# Nanobody variants against a Sulfobacillus 3-hydroxyacyl-CoA dehydrogenase

The target is 3-hydroxyacyl-CoA dehydrogenase from Sulfobacillus.

Target sequence: MAQEWEGELLTRFQLATFLEAVRLYDEGIANAEDIDIAMRAGAGLPMGPFAWADETGLDVILEQLQQLTRAGNPNFAPPESLTDKVARGQLGNKSKRGYLRH

Starting nanobody, numbered sequentially: EVQLVESGGGLVQPGGSLRLSCAASRFTSDPSSMYWVRQAPGKGLEWVSEINLRVNTIKYPDSVKGRFTISRDNAKNTLYLQMNSLRPEDTAVYYCAAVVRISVGGRTSYFFYRGQGTLVTVSS

Predicted starting complex, target first:
């Protein structure tokens, strides 16, 4: 019960952080590696959002975002770059292609 | 809900040809892109063709370029993949996929749909 609640909180935090990083990436502000460096340095994170996403699996993340959007949470709308990468089989570390270089 | 159903898979000899079809139902709006992807036994997904309907472009990876042709019949809501000069390494389950742009709560979402797949086996 408390562990499910804590797990969902962590998942939503990670998704929200990733989505903000993707917004910067899609706007062309910086590449994914530089965004990860900045977010580790600025927020003291042990792992940047793109490294986290590539390790988790972009397909896993996309499914989570689609479920949240279907449930009525539009702040979790799947972004185009994520869906395009999944459609191309660029799934992160397990496929040796994702947001980061592999 | 979008439903994609592939057909046309089967056994074919090396050098042979096959045409895959993907019947789409219930597109309430045109997809932004459609794809053929494949998964060989024990391997990950590999895209093999894309038709991008927003900018009217077609792309192929080098592994199939010149041998595979994607096309679409809008009147029948059907996507095709013509596969020529087939090789044993083309053996895989082939999936039709679509990316559909949907507006939810003032935000644009890009939903991914994939069919059940059709098996293509290339062997002597």
């Amino acid at each position: 019960m408390a562990q499910e609640w804590e797990g969902e909180l962590l998942t939503r935090f990670q998704l929200a952080t990733f989505l903000e990083a993707v917004r910067l990436y899609d706007e062309g502000i910086a590449n994914a590696e530089d965004i990860d460096i900045a977010m580790r340095a600025g927020a003291g994170l042990p792992m940047g959002p793109f490294a986290w996403a590539d390790e988790t699996g972009l397909d896993v993340i996309l499914e989570q975002l689609q479920q949240l959007t279907r449930a009525g949470n539009p702040n979790f709308a799947p972004p185009e770059s994520l869906t395009d990468k999944v459609a191309r089989g660029q799934l992160g570390n397990k496929s040796k292609r994702g947001y980061l270089r592999h | 809900e979008v439903q994609l159903v592939e057909s046309g898979g089967g056994l074919v000899q090396p050098g042979g040809s096959l045409r895959l079809s993907c019947a789409a139902s219930r597109f309430t709006s045109d997809p932004s892109s459609m794809y053929w992807v494949r998964q060989a036994p024990g391997k990950g997904l590999e895209w093999v063709s894309e038709i991008n309907l927003r900018v009217n472009t077609i792309k192929y990876p080098d592994s199939v370029k010149g041998r595979f042709t994607i096309s679409r019949d809008n009147a029948k809501n059907t996507l095709y993949l013509q596969m020529n000069s087939l090789r044993p390494e083309d053996t895989a389950v082939y999936y039709c996929a679509a990316v559909v742009r949907i507006s939810v709560g003032g935000r644009t979402s890009y939903f991914f749909y994939r069919g059940q797949g059709t098996l293509v086996t290339v062997s002597s």

All structures and effects on binding described here come from computation, not experiment.

## CDR3 and the target segment from Gln66 to Pro78

Round 1 makes the edit F111Q in the binder's CDR3, where Phe111 lies against Gln66, Thr69 and Arg70 of a target helix. The prediction reads as a large loss in affinity, so the starting sequence remains the working design. The variant cannot be placed reliably on the target. A flexible, polar amide is probably a poor substitute for a flat, nonpolar ring.

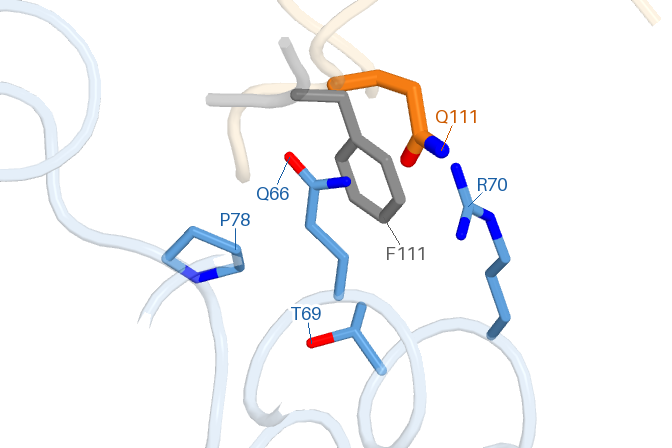
F111Q laid onto the earlier pose, with the old side chain gray, the new one orange, and target Gln66, Thr69, Arg70 and Pro78 blue. The close-ups each come from a single predicted structure, whose polar contacts are dashed; only those that persist from model to model count as bonds in the text.

Round 2, S109G, removes a CDR3 side chain that rests on target Ala77. The modelled interaction benefits greatly, and the edit enters the working design. Gly109 only grazes target Ala77 and Pro78, so added packing does not explain the gain. Glycine's small size and backbone freedom may let the neighbouring binder rings settle more comfortably.

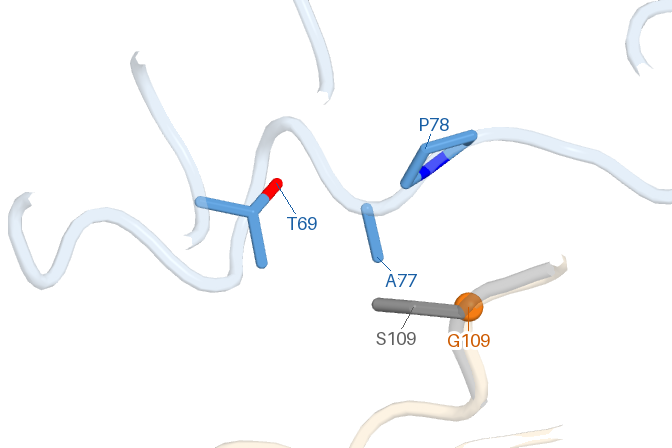
S109G beside target Thr69, Ala77 and Pro78.

Round 3, F111P, replaces a ring that now touches target Pro78 as well as Gln66, Thr69 and Arg70. In predicted binding, the advantage goes to the working design by a wide margin. Pro111 makes only glancing contact with target Gln66, Pro78 and Thr83, and packing against Thr83 passes from binder Tyr110 to Phe112. Proline likely covers too little of the helix and may also constrain the loop.

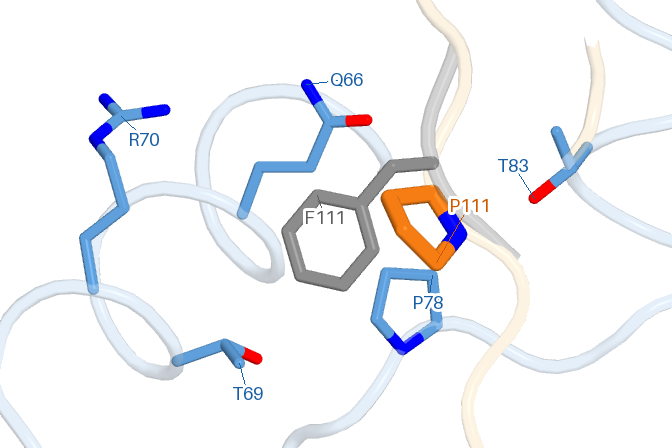
F111P with target Gln66, Thr69, Arg70, Pro78 and Thr83.

## The target surfaces around Ala87 and Pro74

Round 4 tests F112E. In CDR3, Phe112 contacts target Leu62, Val86 and Ala87, and has a backbone hydrogen bond to Gln66. The variant is computed to underperform the working design severely and is set aside. No dependable pose emerges, plausibly because a carboxylate is costly to strip of water against this nonpolar patch.

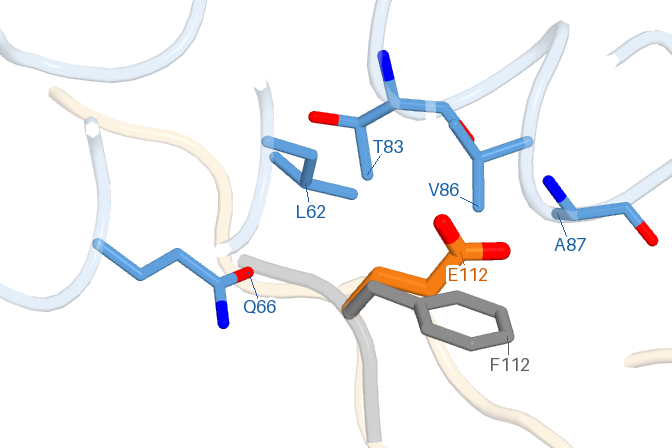
F112E superimposed on the earlier pose, near target Leu62, Gln66, Val86 and Ala87.

Round 5, Y35W, enlarges a CDR1 residue that sits against target Ala87. The variant is expected to perform far worse than the working design, which keeps Tyr35. Its binding geometry is uncertain, but the bulkier indole may not fit beside the target helix.

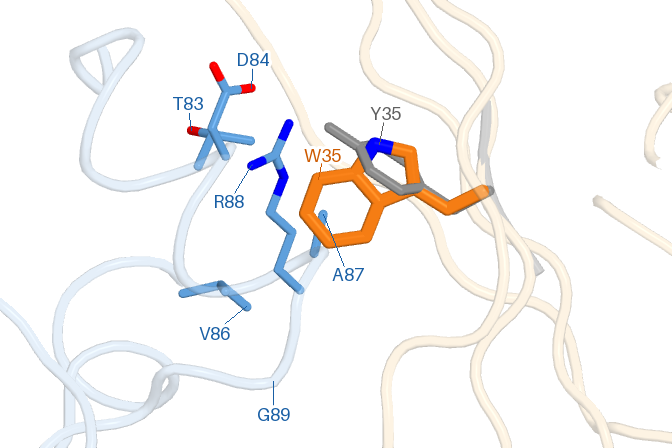
Y35W laid onto the earlier pose, near target Asp84, Ala87, Arg88 and Gly89.

Round 6, F112K, puts lysine where phenylalanine meets target Leu62, Val86 and Ala87. A steep drop in affinity is the predicted result, and the edit is discarded. Again the complex has no trustworthy arrangement, suggesting that this patch accepts a positive charge no better than a negative one.

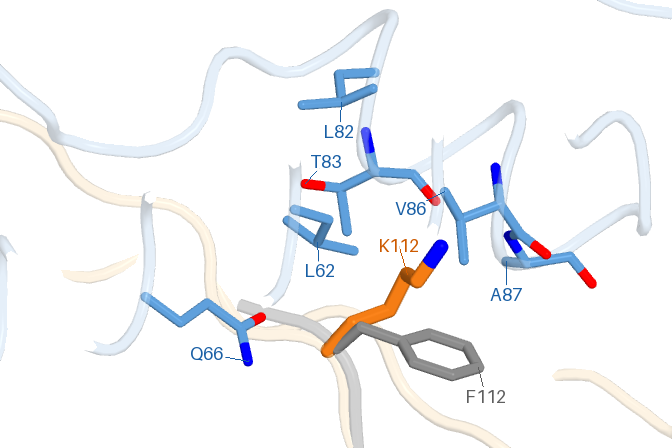
F112K overlaid on the earlier pose, with target Leu62, Gln66, Val86 and Ala87.

Round 7 introduces R107S in CDR3. Arg107 leans on target Pro74, hydrogen bonds to Asn75 and lies near the like-charged Arg23. The computed interaction is essentially unaffected, and Arg107 stays. Ser107 just brushes target Pro74 and Ala77. Relief of repulsion may offset the lost contacts, or the position may simply contribute little.

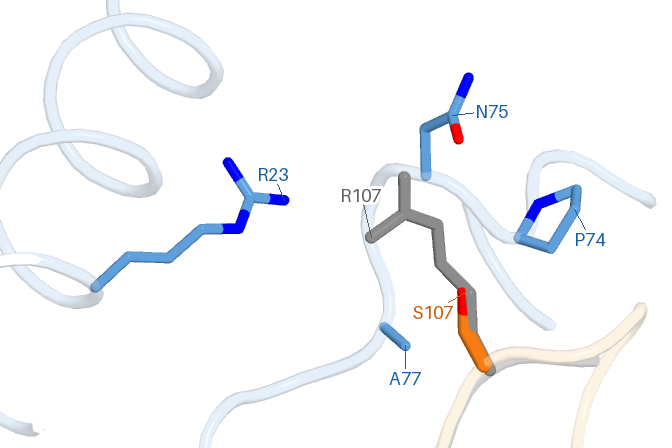
R107S with target Arg23, Pro74, Asn75 and Ala77.

Round 8, F112D, exchanges the ring facing target Leu62, Val86 and Ala87 for a short acidic side chain. Predicted binding strongly favors the working design, which is retained. The variant finds no well-defined placement. As with glutamate and lysine, burying a charge is the likely problem.

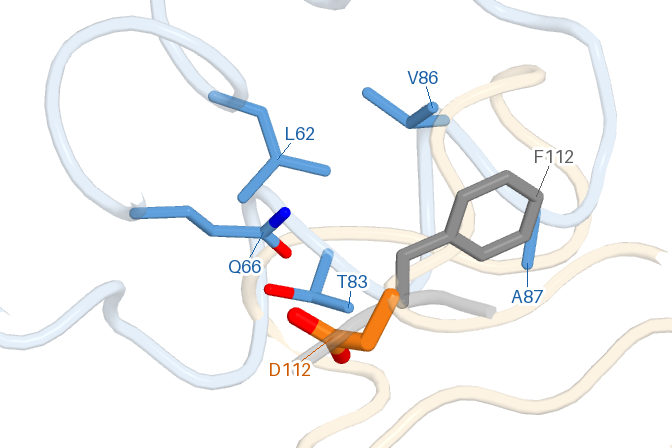
F112D placed on the earlier pose, beside target Leu62, Gln66, Val86 and Ala87.

## CDR3 at target Pro79 and the flanking helices

Round 9 makes Y110I. In CDR3, Tyr110 lies along target Pro79, Glu80 and Thr83, with a backbone-to-backbone hydrogen bond to Pro78 and another backbone hydrogen bond to Thr83. The variant's computed standing is far below the working design, so it is dropped. Its contacts cannot be assigned with confidence. Branched isoleucine probably cannot reproduce the ring's broad contact.

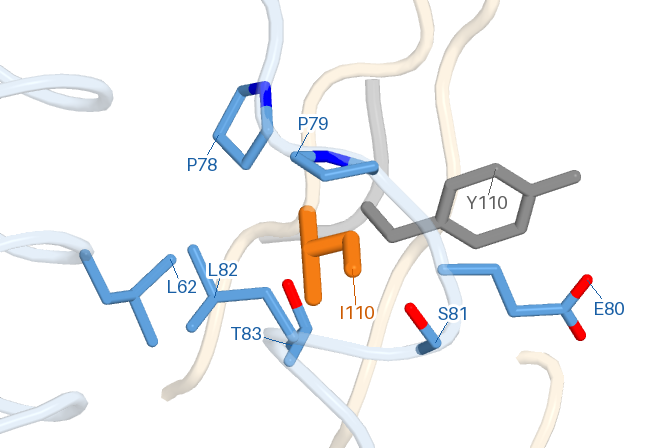
Y110I laid onto the earlier pose, with target Pro78, Pro79, Glu80 and Thr83.

Round 10, Y110E, replaces the same ring on target Pro79, Glu80 and Thr83 with an acid. Against the target, this variant is predicted to perform much worse than the working design, and it is not kept. The binder shifts, and the backbone of Glu110 pairs with that of target Gly72. Binder Glu1 loses its salt bridge to target Arg70, and binder Arg107 its hydrogen bond to Asn75. Loss of the ring and repulsion from target Glu80 may both drive the move.

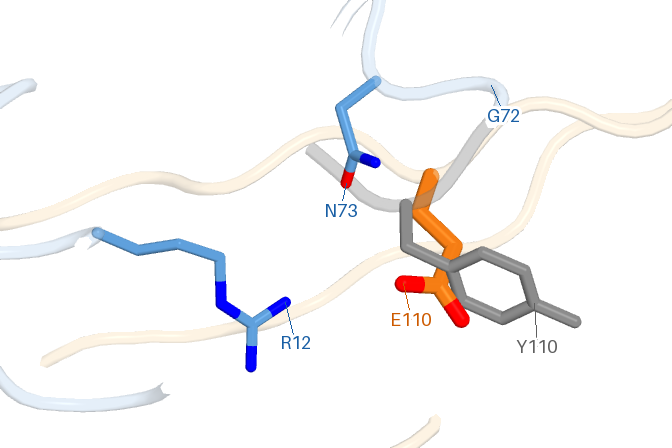
Y110E with the old binder laid onto the new pose, near target Arg12, Gly72 and Asn73.

Round 11, V104S, alters a CDR3 valine in contact with target Thr69. The prediction suggests no real difference in affinity, and Val104 remains. Ser104 skims target Pro74, while binder Phe111 loses its packing against target Arg70. The forfeited contacts appear to matter little.

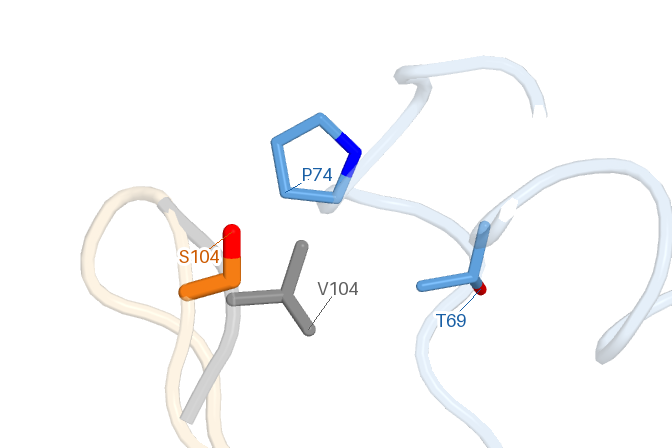
V104S beside target Thr69 and Pro74.

Round 12, F111Y, adds a hydroxyl to the ring covering target Gln66, Thr69, Arg70 and Pro78. The modelled interaction suffers, and the working design keeps phenylalanine. Tyr111 preserves these contacts except the one with Arg70. Since that contact also disappears in round 11 without evident cost, the burden of accommodating a polar hydroxyl is the likelier cause.

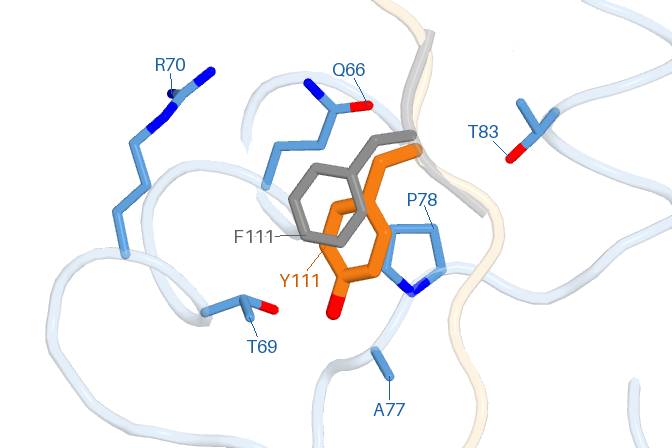
F111Y with target Gln66, Thr69, Arg70 and Pro78.

Round 13, Y110L, substitutes leucine for the tyrosine spanning target Pro79, Glu80 and Thr83. The working design holds a large advantage in predicted binding and stays unchanged. The variant yields no reliable pose. Together with isoleucine, this implies that hydrophobicity alone is insufficient and that a flat ring matters.

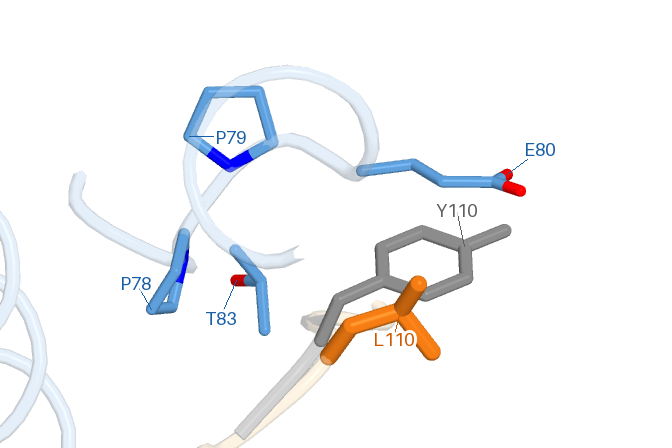
Y110L near target Pro78, Pro79, Glu80 and Thr83.

## The target helix at Thr83 and its preceding loop

Round 14, V99H, changes a CDR3 residue that nestles against target Thr83. The variant is computed to fall far short of the working design and is set aside. Its position on the target is unresolved. Histidine may be too large or too polar for the space that valine occupies.

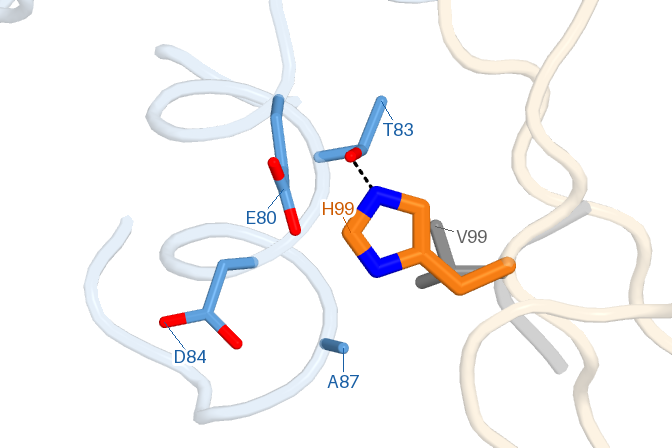
V99H with target Glu80, Thr83, Asp84 and Ala87.

Round 15, F112A, trims the side chain on target Leu62, Val86 and Ala87 to a methyl group. The variant is predicted to perform better than the working design and replaces it, carrying S109G along. Ala112 gives up the ring's packing but keeps the backbone hydrogen bond to target Gln66. Elsewhere, binder Ser32 gains a hydrogen bond to target Glu80, binder Tyr35 and Val37 come to rest against target Arg88, and binder Lys59 is no longer near that arginine's like charge. A small, uncharged residue apparently lets the nanobody seat itself better, without the penalty of a charge beside the nonpolar patch.

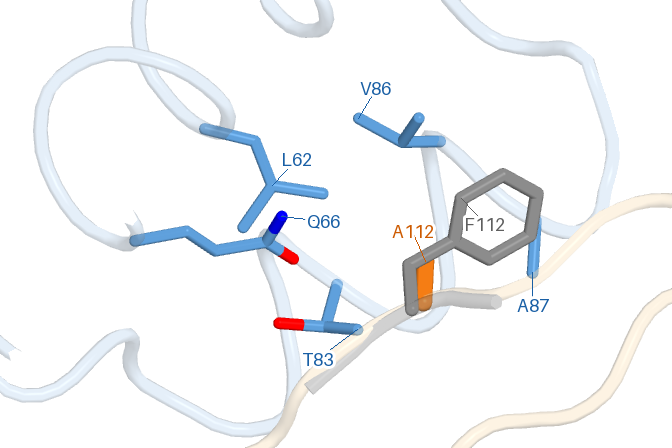
F112A with target Leu62, Gln66, Thr83, Val86 and Ala87.

Round 16, Y110H, puts a smaller ring in place of the tyrosine on target Pro79, Glu80 and Thr83. The calculation points to a loss in affinity, so Tyr110 stays. His110 retains the same packing partners and backbone hydrogen bonds, but binder Ser32 loses its bond to target Glu80. Imidazole seems flat enough to preserve the pose, though it may fill the site less well.

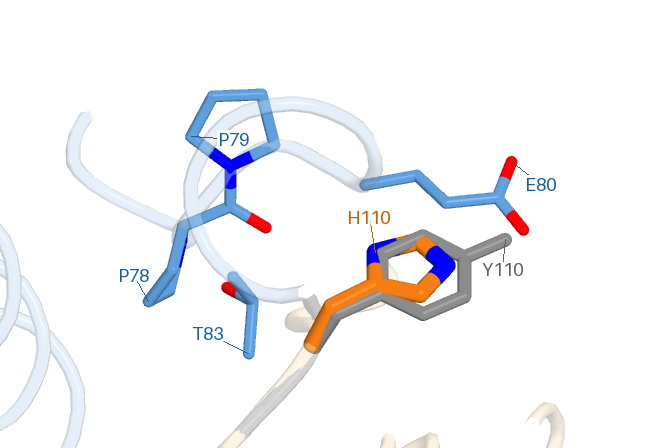
Y110H beside target Pro78, Pro79, Glu80 and Thr83.

Round 17, R107M, replaces an arginine that now lies against target Pro74 and Asn75 and hydrogen bonds to the latter. The predicted interaction is about the same, and the edit is not carried forward. Met107 keeps only the Pro74 contact. As with serine, this suggests that neither the charge nor the hydrogen bond brings much net benefit.

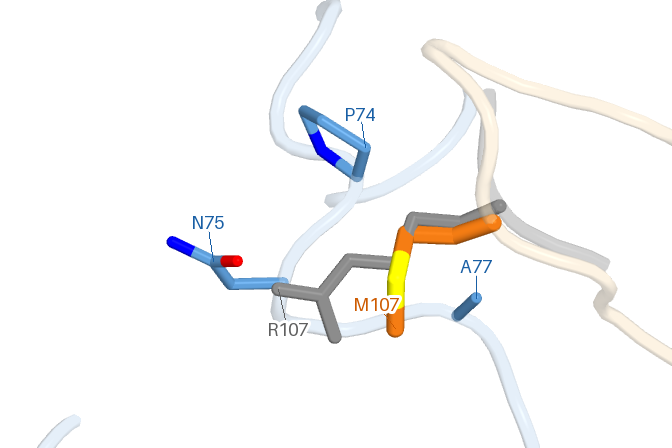
R107M with target Pro74, Asn75 and Ala77.

## The whole interface

The best design overall combines S109G and F112A and is predicted to bind far better than the starting nanobody.

Final sequence: EVQLVESGGGLVQPGGSLRLSCAASRFTSDPSSMYWVRQAPGKGLEWVSEINLRVNTIKYPDSVKGRFTISRDNAKNTLYLQMNSLRPEDTAVYYCAAVVRISVGGRTGYFAYRGQGTLVTVSS

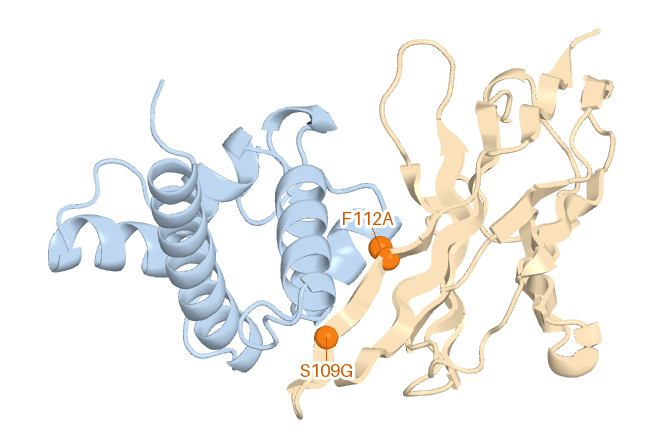
The final complex, with the target pale blue, the binder pale orange and the side chains that differ from the start as orange spheres.

The predictions favor an interface carried by two CDR3 rings: Tyr110 on target Pro79, Glu80 and Thr83, and Phe111 on target Gln66, Thr69, Arg70 and Pro78. Backbone hydrogen bonds to target Gln66, Pro78 and Thr83 accompany them. On either side of the rings, small residues are preferred, with glycine at binder position 109 and alanine at 112. Binder Val99 and Tyr35 add packing along the target helix from Thr83 to Arg88, while binder positions 104 and 107 tolerate the edits tried.

The predictions disfavor a charge of either sign at binder position 112, histidine at 99 and tryptophan at 35. They strongly disfavor the nonaromatic replacements tried at 110 and 111, where even the alternative rings, histidine and tyrosine respectively, carry a cost.